# Antibody variants against a Lachnospiraceae glyoxalase

The target is a glyoxalase from Lachnospiraceae.

Target sequence: MVYDKKVLQVFLKNQGKLFDESVADSLEEADEFLDDCCAQVCDSKKALVKYMKDNLDCGGMSDSEILDSAEVFDIGDGRYLVVEG

Starting antibody Fv, numbered sequentially along each chain: VH: EVQLVESGGALVQPGRSLRLSCAASGFTGRILFMHWVRQAPGKGLEWVSGILWFRGRTGYADSVKGRFTISRDNAKNSLYLQVNSLRAEDTALYYCVKQGTYGRLSGSGLDGGMYWGQGTLVTVSS VL: DIVMTQFPLSLPVTPGEPASISCRSSQSLLDKYGRNLLDWYLQKPGQSPQLLIYLASNRASGVPDRFSGSGSGTDFTLKISRVEAEDVGVYYCMQSLSSRTFGQGTRLEIK

Predicted starting complex, target first:
Amino acid sequence: MVYDKKVLQVFLKNQGKLFDESVADSLEEADEFLDDCCAQVCDSKKALVKYMKDNLDCGGMSDSEILDSAEVFDIGDGRYLVVEG
Amino acid sequence: EVQLVESGGALVQPGRSLRLSCAASGFTGRILFMHWVRQAPGKGLEWVSGILWFRGRTGYADSVKGRFTISRDNAKNSLYLQVNSLRAEDTALYYCVKQGTYGRLSGSGLDGGMYWGQGTLVTVSS
Amino acid sequence: DIVMTQFPLSLPVTPGEPASISCRSSQSLLDKYGRNLLDWYLQKPGQSPQLLIYLASNRASGVPDRFSGSGSGTDFTLKISRVEAEDVGVYYCMQSLSSRTFGQGTRLEIK
Repeated sequence: MVYDKKVLQVFLKNQGKLFDESVADSLEEADEFLDDCCAQVCDSKKALVKYMKDNLDCGGMSDSEILDSAEVFDIGDGRYLVVEG
Repeated sequence: EVQLVESGGALVQPGRSLRLSCAASGFTGRILFMHWVRQAPGKGLEWVSGILWFRGRTGYADSVKGRFTISRDNAKNSLYLQVNSLRAEDTALYYCVKQGTYGRLSGSGLDGGMYWGQGTLVTVSS
Repeated sequence: DIVMTQFPLSLPVTPGEPASISCRSSQSLLDKYGRNLLDWYLQKPGQSPQLLIYLASNRASGVPDRFSGSGSGTDFTLKISRVEAEDVGVYYCMQSLSSRTFGQGTRLEIK
């Protein structure tokens, strides 16, 4: 299992904000999906903003706009998951 | 640029079968959801079937359940629709369709909504 | 099965004038994220449908700003502020909350 259970549970609950149908329906399916698309776990808000700016075209987005992006999932423990659609 | 090219449409008698194909190319992101949508001559649009590319999960309109089968081939980036027990009411132009996502930073360059090929014509006539 | 109903079914317009097309769903199209899963498509003569508006109000890339979408829940409107000759075709609304269903289409014609 590439991703920890808390990350997977947050993705399963919230995947619909990025996709209009479920892409995963179990922890195993979520782990396989996130691994397949190389989803990134960032250990802080600062790390998230840096990751997004370094690796994705954020085009002058504010930190607040980045955090509100459909690609960004707040894990709830200070970490963030980035899933490219 | 995303390109969807359908093939396999033909003139056939009722009760016969066809296999429709769609070649997908020009993607910069993942192919996640694809669909078949049909349009009878001079009529509106009807969703027929959809597939989640990643795990092959499928859905069908009630009008085609049990007769039509959607599938894909990852190696060929191809979508298929097996259309069996064809009826006159199945006469239509069949479109291959790719679904976008709601991300602001989509690598595919596609917004939400659906993106359509040119269609392949199925005519069912006695 | 969500039924989508469009009005009018036929819409003759004079170039340069506004046009308005209505779409009503048999049930709310709001999802749990507060979004309306309603898209608008234009099918020009002899062409496949093309996306105009997604999530009720967002213009797709390359769509002129004379097109706008509004509405929520069960009632939606597509507006064209000034109709041009290239806007001729059939306009469809589509819901994606449960499966996918289309309105009957609105044929826009210019005299």

All structures and effects on binding here come from computation, with none measured by experiment.

## 1. VH R30→E/VL Y33→N

Problem: VH R30 in CDR-H1 forms a salt bridge with target D36 and rests against C37. VL Y33 in CDR-L1 covers target N14, G16 and K17 and hydrogen-bonds to the G16 backbone. True or false: this variant would outperform the starting design.

Solution: False, it is predicted to bind far worse, so the start remains the working design. No reliable pose emerges. Glutamate may repel target D36, and asparagine offers less surface than a ring.

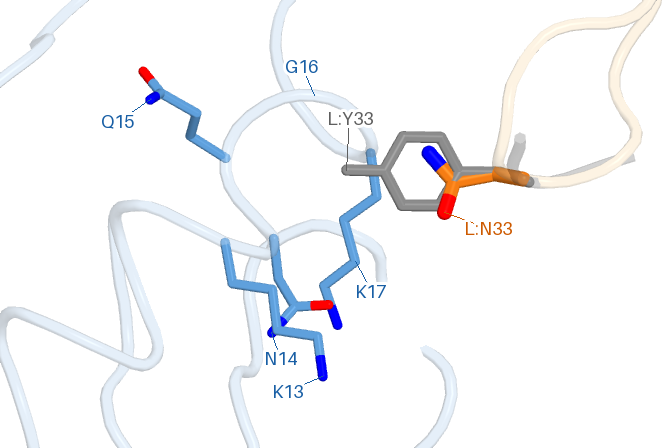
VL Y33→N overlaid on the starting pose near target K13 to K17, with the old side chain gray, the new one orange and the target blue. Only one of the repeated predictions is pictured each time, with dashes for its possible hydrogen bonds; the text follows the consensus of the predictions, so the two can differ.

## 2. VH L32→K/VL Y33→R

Problem: VH L32 in CDR-H1 sits against target F19 and F33, while VL Y33 covers target N14, G16 and K17. Is there any binding benefit from these changes?

Solution: None. The pair is a large predicted liability and is dropped. The pose is uncertain, but lysine probably suits the hydrophobic phenylalanines poorly, and arginine may be unwelcome beside target K17.

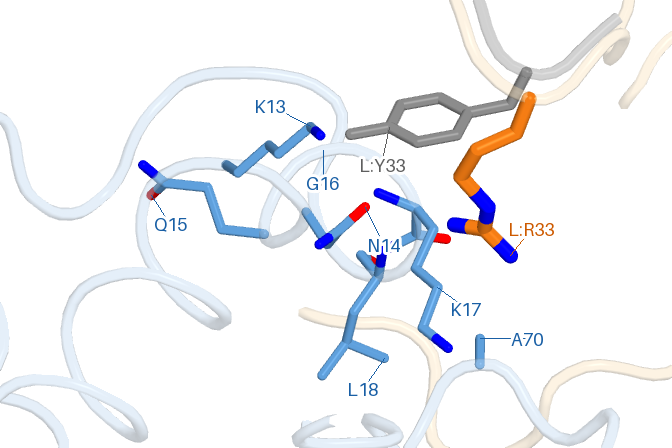
VL Y33→R overlaid on the starting pose near target K13 to L18 and A70.

## 3. VH R55→K/VH G103→A

Problem: VH R55 in CDR-H2 forms salt bridges with target E29 and E32. VH G103 in CDR-H3 grazes target L18, A70 and E71. Do these changes make the association less stable?

Solution: No, predicted stability is about the same, and the working design stands. Lysine keeps only the E32 bridge, and alanine makes little contact. VH R57 also loses target E29, but VH S106 gains hydrogen bonds to target E71 and G85, perhaps compensating.

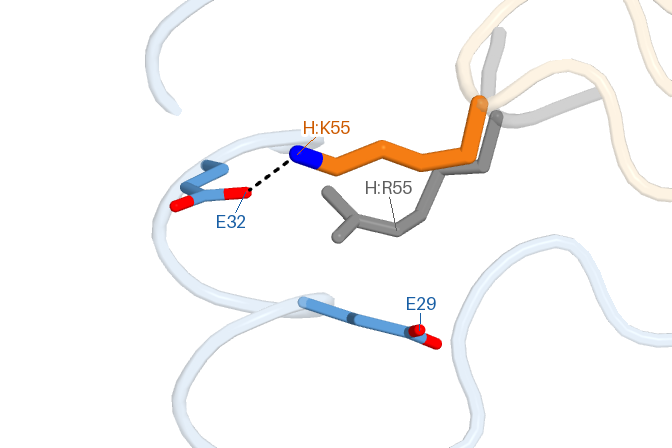
VH R55→K beside target E29 and E32.

## 4. VH L52→M/VL R35→H

Problem: VH L52 in CDR-H2 touches target V23, and VL R35 in CDR-L1 hydrogen-bonds to the backbone of target G16 and K17. With these changes, would the binder hold on more firmly?

Solution: No, about as firmly as before in the model, so neither is kept. Methionine preserves the hydrophobic contact with V23. Histidine leans on K17 without arginine's hydrogen bonds, and VL K32 and Y33 lose theirs too, suggesting these backbone bonds are not essential.

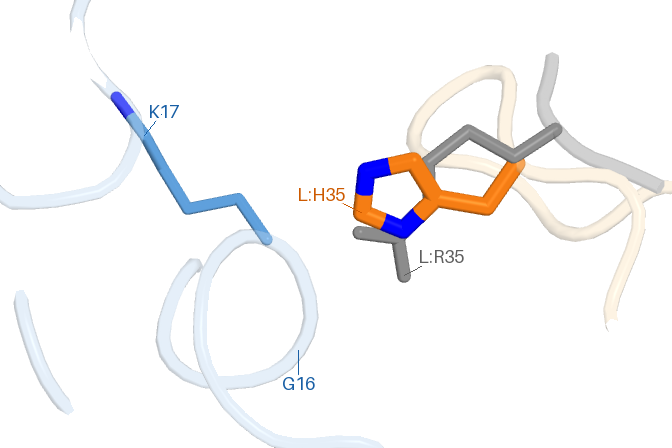
VL R35→H beside target G16 and K17.

## 5. VH R57→I/VH R104→T

Problem: VH R57 in CDR-H2 pairs with target D25 and E29 and hydrogen-bonds to the S22 backbone. VH R104 in CDR-H3 bonds to target E71 through its own backbone. Do these changes weaken or strengthen binding?

Solution: They weaken predicted binding and are dropped. Threonine keeps the backbone bond, but isoleucine finds no lasting contact, and VH R55 trades target E32 for D25. Losing a positive charge at this acidic patch is the likelier cause.

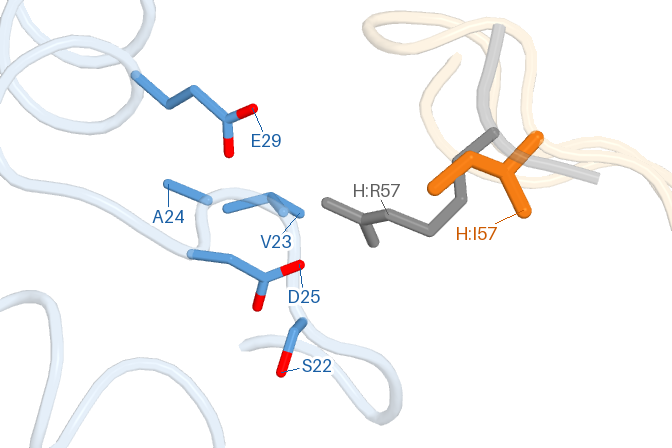
VH R57→I near target S22 to D25 and E29.

## 6. VH H35→N/VL Y33→Q

Problem: VH H35 in CDR-H1 only brushes target E21, whereas VL Y33 lies across target N14, G16 and K17. True or false: this variant would outperform the working design.

Solution: False, it is predicted to underperform and is set aside. Asparagine has no stable contact, glutamine merely skims target K13 and G16, and VL K32 loses its bond to K13. A flexible amide seems a poor substitute for the flat ring.

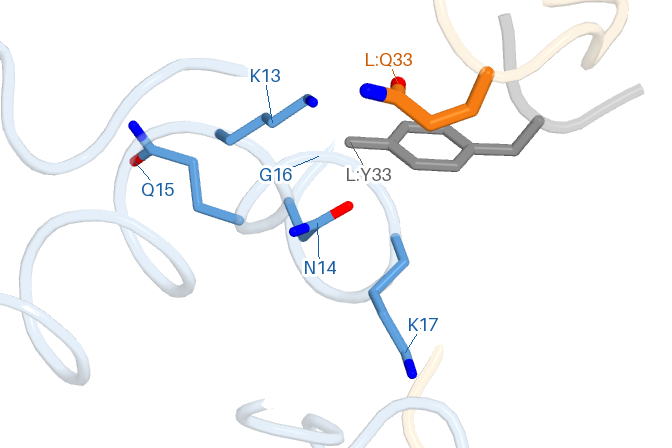
VL Y33→Q beside target K13 to K17.

## 7. VL Y33→F/VL L37→K

Problem: VL Y33 covers target N14, G16 and K17 and bonds to the G16 backbone. VL L37, also in CDR-L1, has no consistent target contact. Does binding benefit from these changes?

Solution: Yes, there is a predicted benefit, and this becomes the working design. Phenylalanine retains the packing without the hydrogen bond. Lysine forms a salt bridge with target D20 and bonds to its backbone, and VL S96 also reaches D20. The new charge pair plausibly drives the gain, though it is not tested alone.

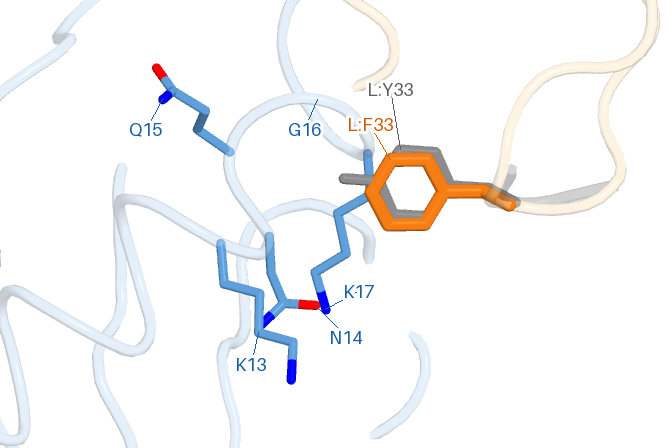
VL Y33→F beside target K13 to K17.

## 8. VH R55→G/VH R104→A/VL F33→Y

Problem: VH R55 pairs with target E29 and E32, the VH R104 backbone bonds to target E71, and VL F33 covers target N14, G16 and K17. Do these changes destabilize the association?

Solution: Yes, the modelled association becomes less stable, and the variant is dropped. Alanine keeps the backbone bond, and tyrosine bonds to the target K13 and G16 backbone but no longer covers K17. Glycine forfeits the salt bridges, probably the main cost.

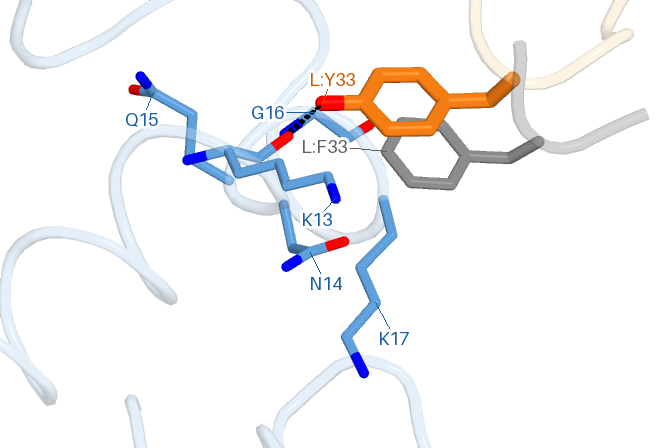
VL F33→Y beside target K13 to K17.

## 9. VH Y102→D/VL F33→N

Problem: VH Y102 in CDR-H3 lies along target L18, F19 and D20, with a backbone-to-backbone bond to L18 and a hydrogen bond to D20. VL F33 covers target N14, G16 and K17. Would these changes give a firmer hold?

Solution: No, the predicted hold is far weaker, and the working design stays. The model settles on no dependable pose. Removing the rings likely costs packing, and aspartate may repel target D20.

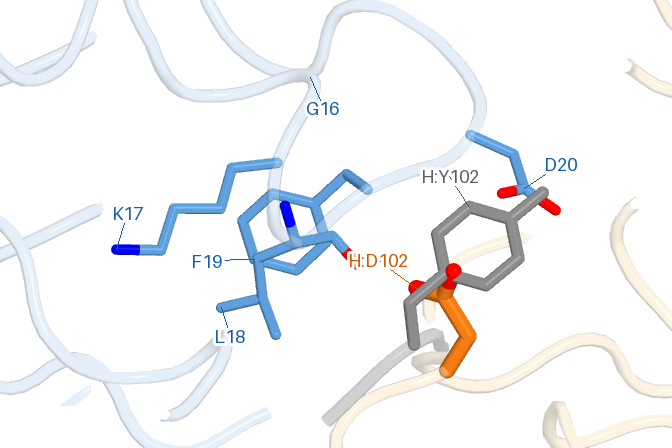
VH Y102→D near target G16 to D20.

## 10. VH Y102→I/VL F33→Y

Problem: VH Y102 spans target L18 to D20, and VL F33 rests on target N14, G16 and K17. Is binding weakened or strengthened by these changes?

Solution: It is predicted to weaken, so neither is kept. Isoleucine retains the backbone bond and packing at L18 but loses F19 and D20, while the VL tyrosine misses K17. Hydrophobicity alone seems insufficient at VH 102, although the VL change may share the cost.

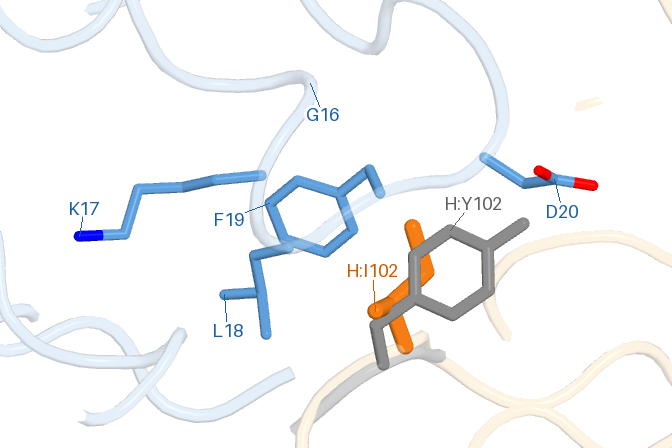
VH Y102→I near target G16 to D20.

## 11. VH Q99→N/VL K37→Y

Problem: VH Q99 in CDR-H3 touches target D20, which VL K37 holds by a salt bridge and a hydrogen bond. True or false: this variant would bind better than the working design.

Solution: False, it is predicted to bind far worse and is discarded. No trustworthy pose is available. Asparagine may fall short of D20, and tyrosine replaces the complementary charge with bulk.

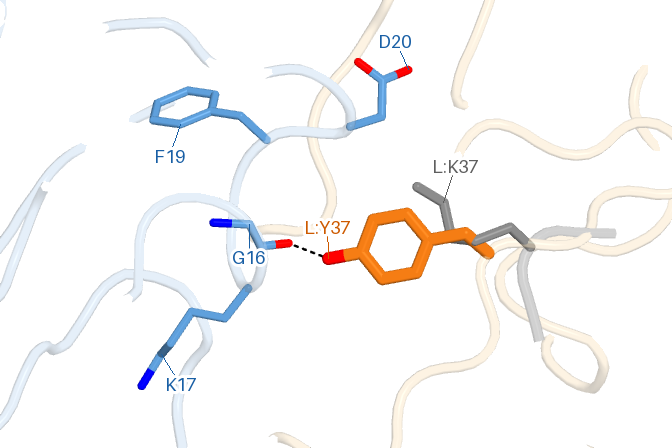
VL K37→Y near target G16, K17, F19 and D20.

## 12. VH R55→Y/VH G103→D

Problem: VH R55 pairs with target E29 and E32, and VH G103 lightly touches target L18, A70 and E71. Is anything gained in binding from these changes?

Solution: Nothing. They are a severe predicted liability and are dropped. With the pose unresolved, the reason is tentative: a positive charge disappears from one acidic patch while a negative one arrives near target E71.

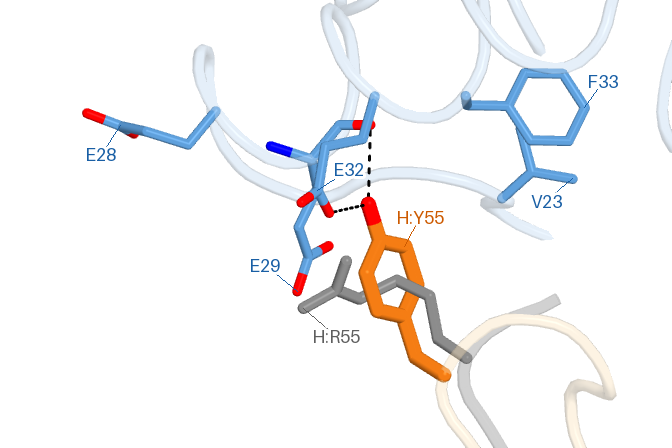
VH R55→Y near target V23, E28, E29, E32 and F33.

## 13. VH G103→S/VH L105→R

Problem: VH G103 grazes target L18, A70 and E71. VH L105, further along CDR-H3, nestles against target M52 and E71 and bonds to E71 through its backbone. Do these changes make the complex less stable?

Solution: Yes, computed stability falls, and the working design is unchanged. Serine hydrogen-bonds to E71, but arginine only brushes target D57 and E71, and the backbone bonds from VH 104 and 105 vanish. Despite the nearby acids, this spot appears to prefer a hydrophobic side chain.

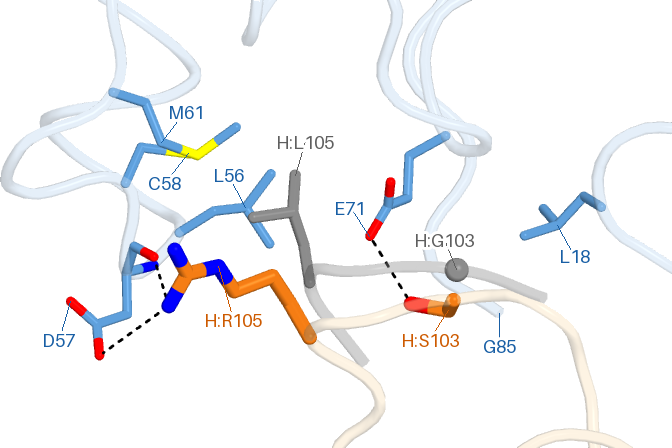
VH G103→S/VH L105→R among target L18, L56 to C58, M61, E71 and G85.

## 14. VH R30→Y/VH Y102→N

Problem: VH R30 holds target D36 by a salt bridge and a hydrogen bond and touches C37. VH Y102 lies along target L18 to D20. Would the binder grip more firmly with these changes?

Solution: No, much less firmly by prediction, so they are dropped. The new tyrosine touches target F33 in place of D36 and C37. Asparagine keeps the hydrogen bonds to L18 and D20 but packs only against L18. Those bonds apparently cannot make up for the lost charge pair and ring surface.

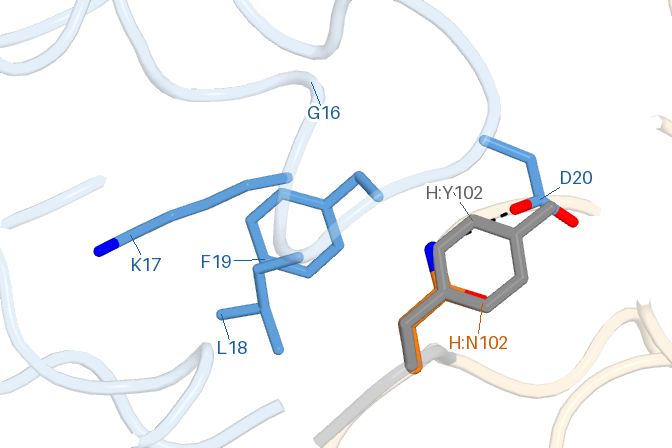
VH Y102→N near target G16 to D20.

## 15. VH T101→N/VL R100→Y

Problem: VH T101 in CDR-H3 touches target F19 and G85. VL R100 in CDR-L3 forms salt bridges with target D20 and E21. Do these changes weaken or strengthen binding?

Solution: They strengthen predicted binding, and both enter the working design. Asparagine adds contact with target L18, while tyrosine lies against E21 and hydrogen-bonds to it. Closer packing may outweigh the lost salt bridges, especially as VL K37 still pairs with D20. Other contacts near F19 and D20 disappear, so the explanation is incomplete.

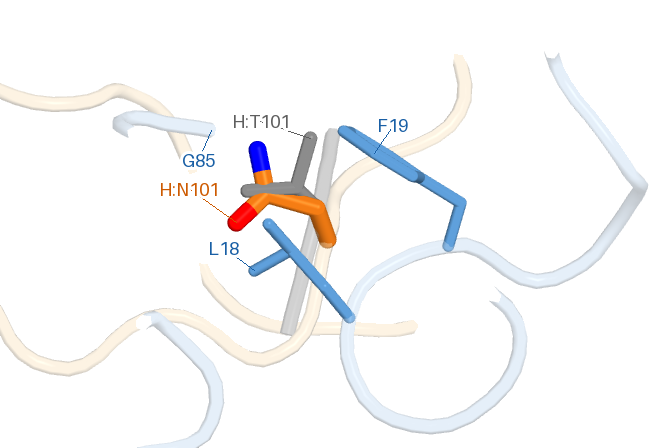
VH T101→N beside target L18, F19 and G85.

## 16. VH L52→F/VL K32→Q

Problem: VH L52 touches target V23, and VL K32 in CDR-L1 hydrogen-bonds to the target K13 backbone. True or false: this variant would outperform the working design.

Solution: True, it is predicted to do so and is carried forward. Phenylalanine reaches target F33 as well as V23, and glutamine keeps the K13 bond. VH R55 gains bonds to the target V23 and E29 backbone, while VH R57 loses D25. The ring may fill the hydrophobic patch better than leucine or methionine, and removing a charge near target K13 could also help.

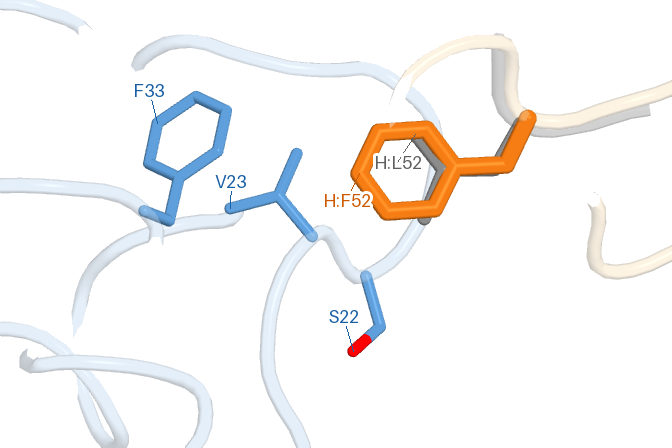
VH L52→F beside target S22, V23 and F33.

## 17. VH H35→Q/VH W53→F/VH D111→S

Problem: VH H35 just brushes target E21. Neither VH W53 in CDR-H2 nor VH D111 in CDR-H3 keeps a target contact. Do these changes bring any binding benefit?

Solution: Yes, a benefit is predicted, and all are kept. Glutamine hydrogen-bonds to E21, perhaps using reach that asparagine lacked. The other new residues make no lasting contact, though removing aspartate may ease repulsion from this acidic target. The contributions cannot be separated.

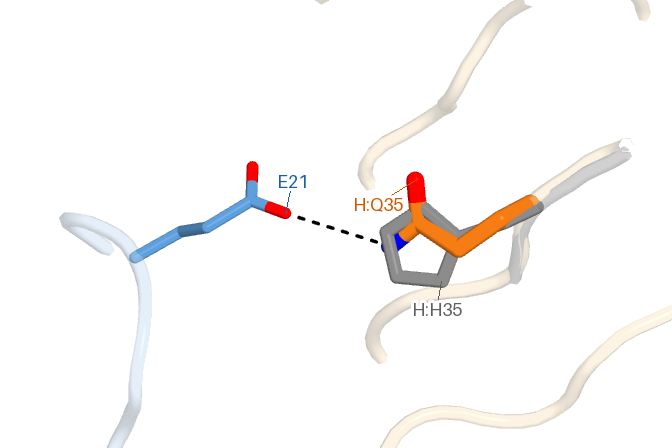
VH H35→Q beside target E21.

## What this target wants from a binder

Variant 17 is the best overall, with a confidently modelled interface and far better predicted binding than the start. It combines VH H35→Q/L52→F/W53→F/T101→N/D111→S with VL K32→Q/Y33→F/L37→K/R100→Y.

Final design: VH: EVQLVESGGALVQPGRSLRLSCAASGFTGRILFMQWVRQAPGKGLEWVSGIFFFRGRTGYADSVKGRFTISRDNAKNSLYLQVNSLRAEDTALYYCVKQGNYGRLSGSGLSGGMYWGQGTLVTVSS VL: DIVMTQFPLSLPVTPGEPASISCRSSQSLLDQFGRNKLDWYLQKPGQSPQLLIYLASNRASGVPDRFSGSGSGTDFTLKISRVEAEDVGVYYCMQSLSSYTFGQGTRLEIK

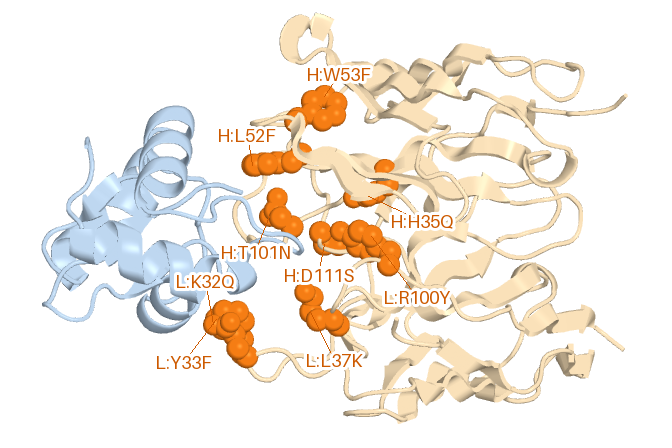
The whole final complex, with the target pale blue, the binder pale orange and side chains that differ from the start as orange spheres.

The predictions favor positive charges facing the target's acids: VH R30 at D36, VH R55 at E29 and E32, VH R57 at E21, and VL K37 at D20. Neutral hydrogen-bonding side chains also suit target D20 and E21, as with VH Q35, Q99 and Y102 and VL Y100.

They favor hydrophobic cover of target F19, V23 and F33, shared among VH L32, F33, F52 and F54. They also favor a ring at VL 33 over target N14, G16 and K17, tyrosine at VH 102 along the L18 to D20 stretch, and leucine at VH 105 against target M52, L56 and C58. CDR-H3 adds backbone hydrogen bonds to target L18 and E71.

The models disfavor new acidic residues near target acids, charges at VH 32 or 105, loss of positive charge at VH 30, 55 or 57 or VL 37, and non-aromatic replacements at VL 33 or VH 102. Because every variant combines changes, each single-position preference remains an inference.